# Mutating a nanobody against ribonuclease VapC

The target is ribonuclease VapC from an unclassified Microbacterium.

Target sequence: MILVDSSMWIDYFRAAPSPRRSRMEALIIGGGEVVLTEPVVMELLSGVRGSKELALVESVAERVPVVAIDPSQDFRAAAELARASRSNGHPIRSMVDCLIAAVAIRNGIPLLHDDRDYGYLAEVSPLRFA

Starting nanobody, numbered sequentially along the chain: QVQLVESGGGLVQAGGSLRLSCAASGIDFDQYSMAWYRQDPGKQRALVARIFQSGDTKYDDSVKGRFTISRDNAKNTVHLQMNSLKPEDTAVYYCNAKSFMTLEEYWGQGTQVTVSS

Predicted complex (target, then binder):
Amino acid sequence: MILVDSSMWIDYFRAAPSPRRSRMEALIIGGGEVVLTEPVVMELLSGVRGSKELALVESVAERVPVVAIDPSQDFRAAAELARASRSNGHPIRSMVDCLIAAVAIRNGIPLLHDDRDYGYLAEVSPLRFA
Amino acid sequence: QVQLVESGGGLVQAGGSLRLSCAASGIDFDQYSMAWYRQDPGKQRALVARIFQSGDTKYDDSVKGRFTISRDNAKNTVHLQMNSLKPEDTAVYYCNAKSFMTLEEYWGQGTQVTVSS
Repeated sequence: MILVDSSMWIDYFRAAPSPRRSRMEALIIGGGEVVLTEPVVMELLSGVRGSKELALVESVAERVPVVAIDPSQDFRAAAELARASRSNGHPIRSMVDCLIAAVAIRNGIPLLHDDRDYGYLAEVSPLRFA
Repeated sequence: QVQLVESGGGLVQAGGSLRLSCAASGIDFDQYSMAWYRQDPGKQRALVARIFQSGDTKYDDSVKGRFTISRDNAKNTVHLQMNSLKPEDTAVYYCNAKSFMTLEEYWGQGTQVTVSS
């Protein structure tokens, strides 16, 4: 299973053909098991540019498995990740990134991303990348 | 109504060739990755070949060099050219369409391929 962050999904929906888009297509279509989580769905829905893109995101959210947030664990874990990274010299710009990382770590799932901040989170945690 | 209709199956001697065709209707064909799967008795369907919207292809190792997948977007068809057929290629072959944008997925009803010794 691979957790795919919001920016990778957005690039997939909007990009012209490219090697990066072809990798995503192969992963999604070729039987790799991609998953969402609620904070990724929230970011996707909030970022749509119109009714066509909204319908696209809703269709994907309906068909891709969602690994649920655990409210008893994931918010606290996200806060701990943010503090650890700041103490390691790299303040994280988005708490949502910390929350996505917390979900990935708790479930032992590699993250597919295009955001330098996840690299910093991996320096202070068992976060893995696809 | 989405329909995938396979044709071209049948009985052939080992070493022979068949060309499977799948006609798609009710979908925007250019938005779909197309594939052929096979099913052996008592087993799950297994990918044989896939052609992505980009034109890139993927093959199961057992068929590389013998089978060729192609698509004709003007006719909304996908084809599987099956050369150098072996008795172990005997199976029901299914056409598959999966939207790379919405992830909608559709299946044909299958066509039997039988390769005799």

All structures and outcomes here are computed, so each verdict reflects a predicted interface rather than a laboratory measurement.

## T102→L

The starting nanobody is our initial working design. Its T102, in the CDR3 loop, rests against S59 on a target helix and forms a backbone hydrogen bond with it. The mutation T102→L replaces this small polar residue with a longer, hydrophobic one.

The mutant comes out behind in the prediction, and the working design keeps T102. No reliable binding pose emerges, so we cannot see what leucine would touch. It may be too bulky or too nonpolar for a spot so close to the target's S59.

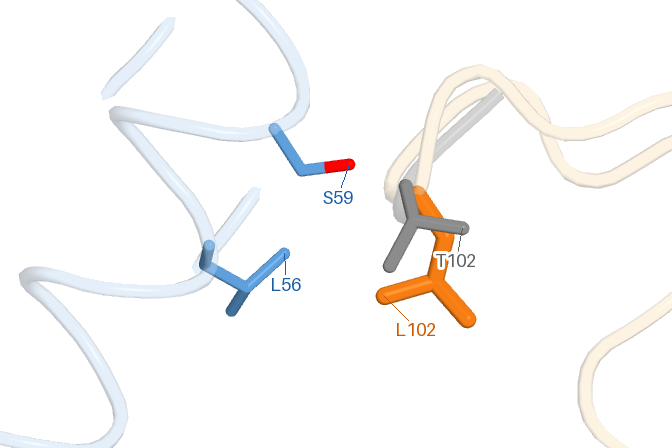
T102→L overlaid on the earlier pose near the target's L56 and S59, with the old side chain in gray, the new one in orange and target residues in blue. Dashes in these pictures mark polar contacts in a single prediction; only those that persist from model to model count as bonds in the text.

## S33→G

In CDR1, the nanobody's S33 only grazes the target's I29. The mutation S33→G removes its side chain altogether.

Predicted affinity decreases, so serine stays. The mutant cannot be placed on the target with confidence, which the loss of such a faint contact hardly explains. Glycine makes a backbone more flexible, and it may loosen a part of the nanobody that supports the binding loops.

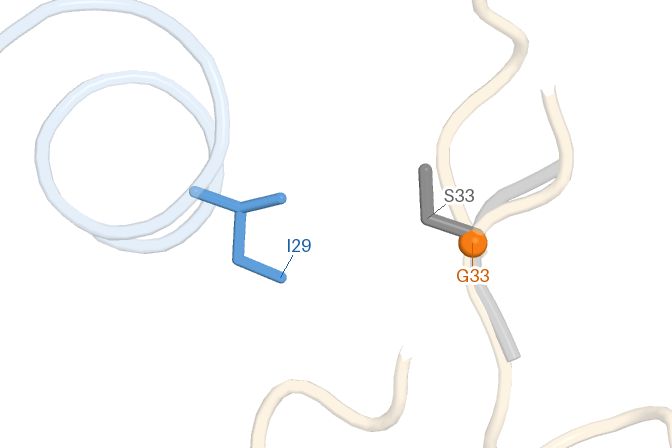
S33→G beside the target's I29.

## L103→E

L103 in CDR3 lies against the target's I28 and R63. The mutation L103→E puts a negative charge within possible reach of that arginine.

The change is computed to be unfavorable and is dropped. The mutant's pose is uncertain, so there is no evidence of a new salt bridge. Leucine probably suits this site because it can pack against both isoleucine and the hydrocarbon stem of arginine, whereas a carboxylate is costly to pull out of water.

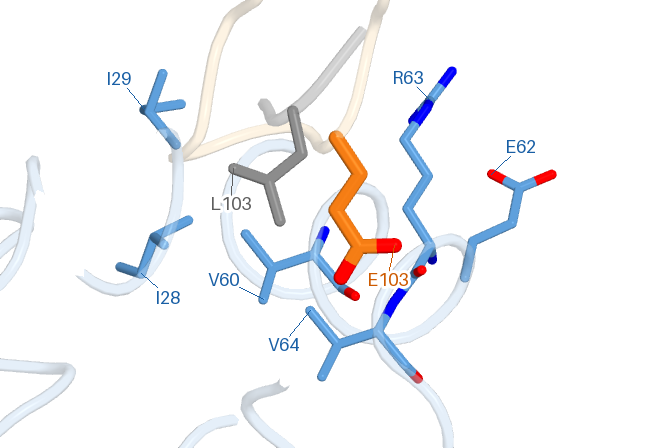
L103→E overlaid on the earlier pose, with the target's I28, I29, V60, E62, R63 and V64.

## K58→E

The nanobody's K58, in CDR2, sits at the margin of the interface and just brushes the target's G30. The mutation K58→E reverses its charge.

This mutant comes out ahead in the prediction and becomes the working design. E58 makes the same marginal contact with G30. Elsewhere, the nanobody's S33 gains a hydrogen bond to the target's E25, while its F100 loses contact with the target's I29. The contacts at position 58 do not explain the gain, which may come from a small shift in how the loops sit.

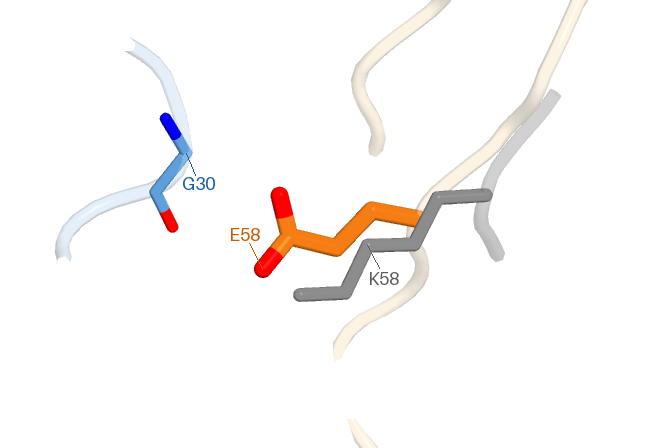
K58→E next to the target's G30.

## Q53→T

Q53 in CDR2 makes a backbone hydrogen bond with the target's E25. The mutation Q53→T trades a long amide side chain for a short one bearing a hydroxyl.

Threonine is predicted to stabilize the complex, and it joins E58 in the working design. T53 retains the backbone bond, adds another hydrogen bond to E25 and packs against it. The nanobody's S33 gives up its own bond to E25, and its E104 regains a salt bridge to the target's R63 that the starting design had. A hydroxyl held close to the backbone is a good partner for a carboxylate, which likely accounts for the improvement.

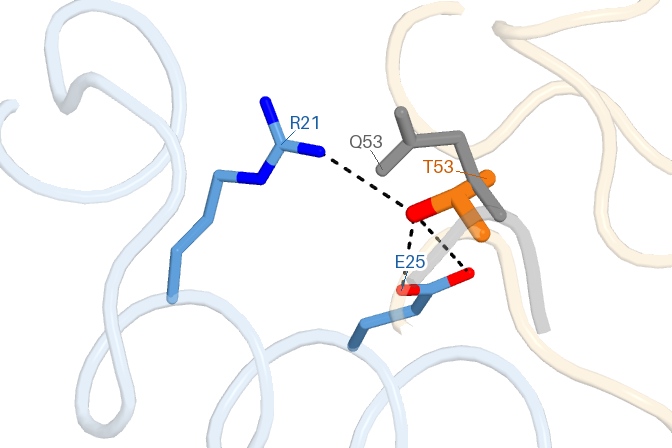
Q53→T with the target's R21 and E25.

## F52→W

The ring of F52, in CDR2, covers the target's E25, A26, I29 and G30. The mutation F52→W keeps an aromatic side chain but enlarges it.

Predicted affinity decreases sharply, and the working design retains phenylalanine. No trustworthy pose is found for the mutant. Phenylalanine already lies against a stretch of helix that includes the small A26 and G30, and the wider indole may not fit without pushing the two proteins apart.

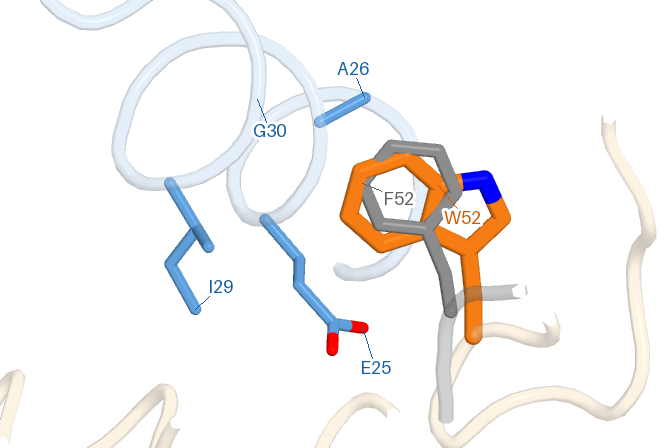
F52→W with the target's E25, A26, I29 and G30.

## F52→K

The mutation F52→K replaces the same nanobody ring with a flexible, positively charged chain. One of the ring's target contacts, E25, carries the opposite charge.

The mutant comes out far behind in the prediction and is set aside. Again the pose is uncertain. Any attraction to E25 seems unable to make up for losing a flat, nonpolar cover over A26, I29 and G30. Together with tryptophan, this suggests that position 52 depends on both size and hydrophobicity.

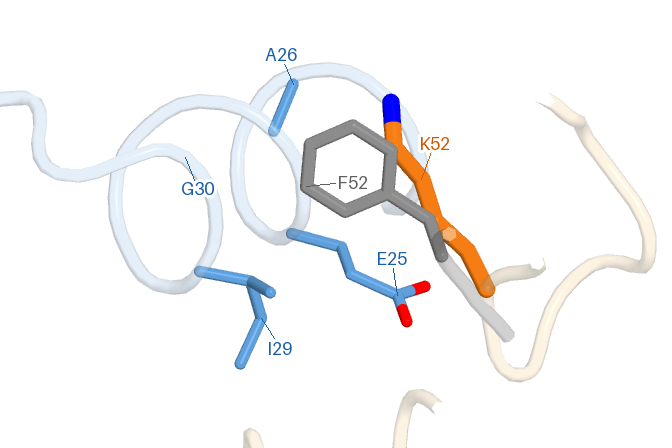
F52→K with the target's E25, A26, I29 and G30.

## T102→V

The nanobody's T102 still packs against the target's S59 and shares a backbone hydrogen bond with it. The mutation T102→V preserves the side chain's shape while swapping its hydroxyl for a methyl group.

Valine is predicted to destabilize the complex, so it is not carried forward. V102 holds no persistent contact with the target, and the nanobody's F100 stops packing against the target's E25. Since valine is about as large as threonine, bulk alone cannot be the trouble. The position appears to prefer a polar side chain.

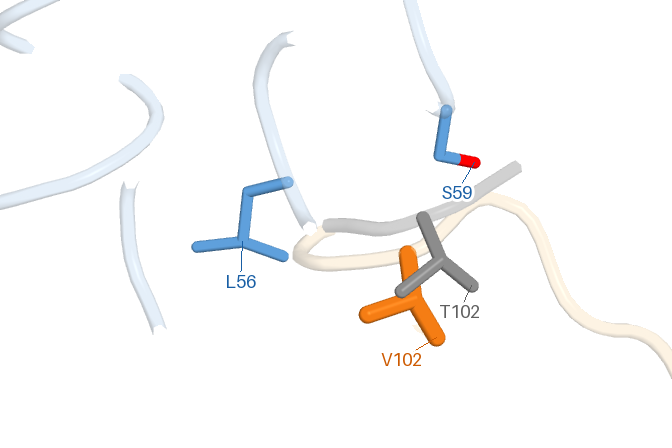
T102→V near the target's L56 and S59.

## T102→S

The mutation T102→S makes the complementary change at this contact with the target's S59, keeping the hydroxyl and removing the methyl group.

Predicted affinity increases substantially, and serine enters the working design. S102 preserves the backbone hydrogen bond with S59 but no longer packs against it, so added contact does not explain the gain. Threonine's methyl may have crowded the loop against the helix. A preference for a small, polar residue fits the results for leucine, valine and serine alike.

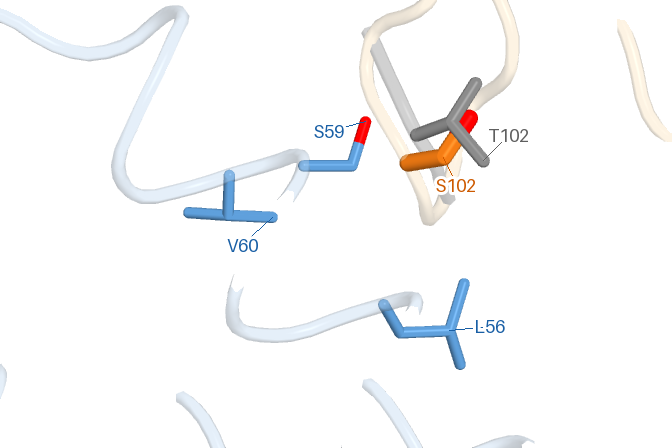
T102→S with the target's L56, S59 and V60.

## F100→M

In the working design, F100 of CDR3 forms a backbone hydrogen bond with the target's Y12 and packs against Y12, R21 and E25. The mutation F100→M exchanges its rigid ring for a flexible hydrophobic chain.

The exchange is computed to be favorable, and the working design takes on M100. Methionine keeps the same hydrogen bond and the same packing partners, so the contacts alone give no reason for the gain. It may adapt more easily to the uneven surface formed by a tyrosine and two long, charged side chains.

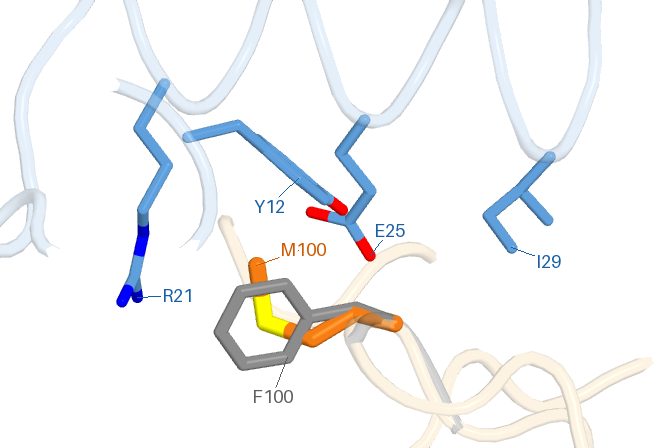
F100→M with the target's Y12, R21, E25 and I29.

## S54→V

S54 in CDR2 makes only glancing contact with the target's S22 and E25. The mutation S54→V introduces a branched, nonpolar side chain.

The mutant comes out behind in the prediction, leaving serine in place. V54 touches the same two residues just as lightly, so the contacts do not account for the loss. Branching next to the backbone may suit this turn of the loop poorly.

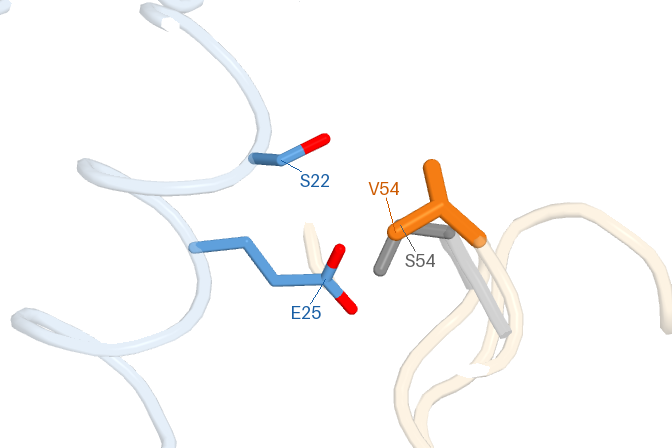
S54→V beside the target's S22 and E25.

## T53→K

The nanobody's T53 packs against the target's E25 and is hydrogen bonded to it through both backbone and side chain. The mutation T53→K offers that glutamate a positively charged partner.

Lysine is predicted to destabilize the complex severely, and threonine stays. The mutant has no dependable pose. Lysine probably carries its charge too far out to reproduce threonine's close fit, a reminder that opposite charges help only when the geometry lets them meet.

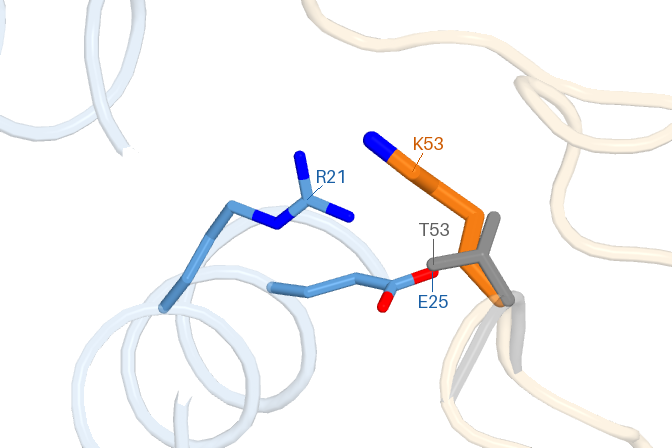
T53→K overlaid on the earlier pose, with the target's R21 and E25.

## S54→F

The mutation S54→F puts a large aromatic ring where the nanobody's serine skims the target's S22 and E25.

Predicted affinity is essentially unchanged, and the working design keeps S54. F54 does pack against both target residues, but covering this polar edge seems to bring little net benefit. Its tolerance also argues that valine's problem was something other than size or hydrophobicity alone.

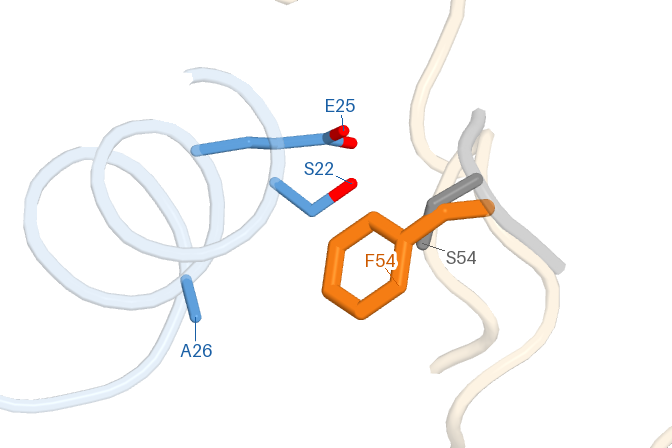
S54→F with the target's S22, E25 and A26.

## T53→Y

The mutation T53→Y retains a hydroxyl at the nanobody position that bonds to the target's E25, but moves it to the far end of an aromatic ring.

The change is computed to be strongly unfavorable and is discarded. Y53 makes no lasting contact with the target. The disruption also spreads: the nanobody's F52 loses its packing against the target's G30, and its M100 loses packing against the target's Y12 and R21. Glutamine, lysine and tyrosine all trail threonine in the predictions, suggesting that a hydrogen bond donor works best here on a short side chain.

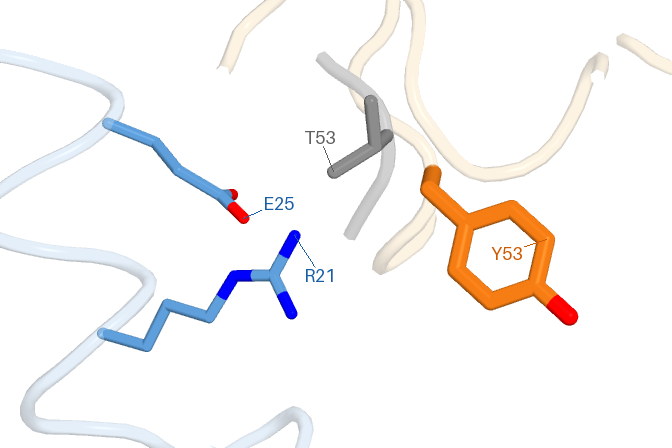
T53→Y with the target's R21 and E25.

## L103→D

The nanobody's L103 now nestles against the target's I28, V60 and R63. The mutation L103→D substitutes a short, acidic side chain.

Predicted affinity decreases steeply, so leucine remains. As with glutamate, the mutant's placement on the target is uncertain. Both acids lose out in the prediction despite the nearby arginine, which suggests that this site mainly rewards hydrophobic packing.

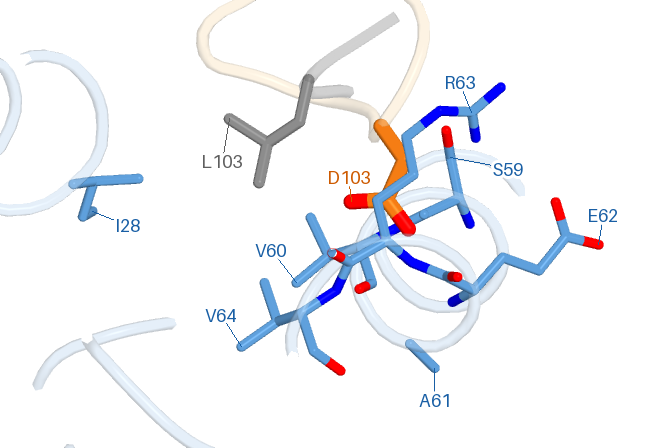
L103→D overlaid on the earlier pose, with the target's I28, S59, V60, A61, E62, R63 and V64.

## The resulting design

The best design carries Q53→T, K58→E, F100→M and T102→S. It comes out far ahead of the starting nanobody in the prediction, and its interface is modelled with confidence.

Final sequence: QVQLVESGGGLVQAGGSLRLSCAASGIDFDQYSMAWYRQDPGKQRALVARIFTSGDTEYDDSVKGRFTISRDNAKNTVHLQMNSLKPEDTAVYYCNAKSMMSLEEYWGQGTQVTVSS

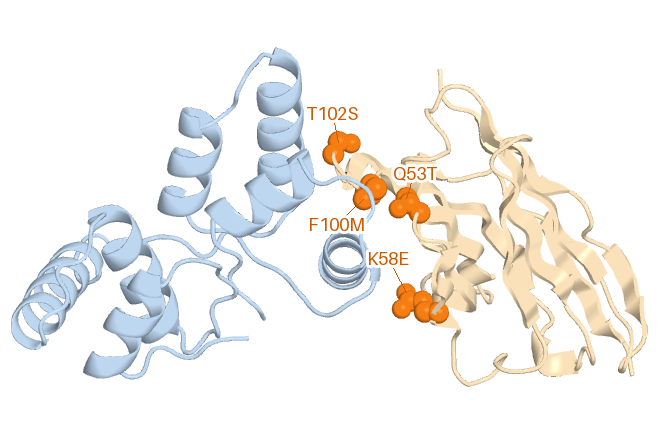
The whole final complex, with the target in pale blue, the nanobody in pale orange and the side chains that differ from the start as orange spheres.

## What this target wants from a binder

The predictions favor a binder that grips this helical site through CDR2 and CDR3. In CDR2, they favor phenylalanine at 52, lying across the target's E25, A26, I29 and G30, and a short hydroxyl side chain at 53 to hydrogen bond with E25. Glutamate is preferred to lysine at 58, for reasons that remain unclear.

In CDR3, they favor flexible methionine at 100 against the target's Y12, R21 and E25, small polar serine at 102 beside S59, and hydrophobic leucine at 103 against I28, V60 and R63. The modelled interface also includes the nanobody's R50 and K98 on the target's I29, its M101 on Y12, F13 and L56, and its E104 on R63, though these positions were not varied.

The predictions disfavor tryptophan or lysine at binder position 52, long or bulky residues at 53, nonpolar residues at 102 and acids at 103. Glycine at 33 and valine at 54 are also computed to be unfavorable. Near the target's E25 and R63, a close fit appears to count for more than simply supplying the opposite charge.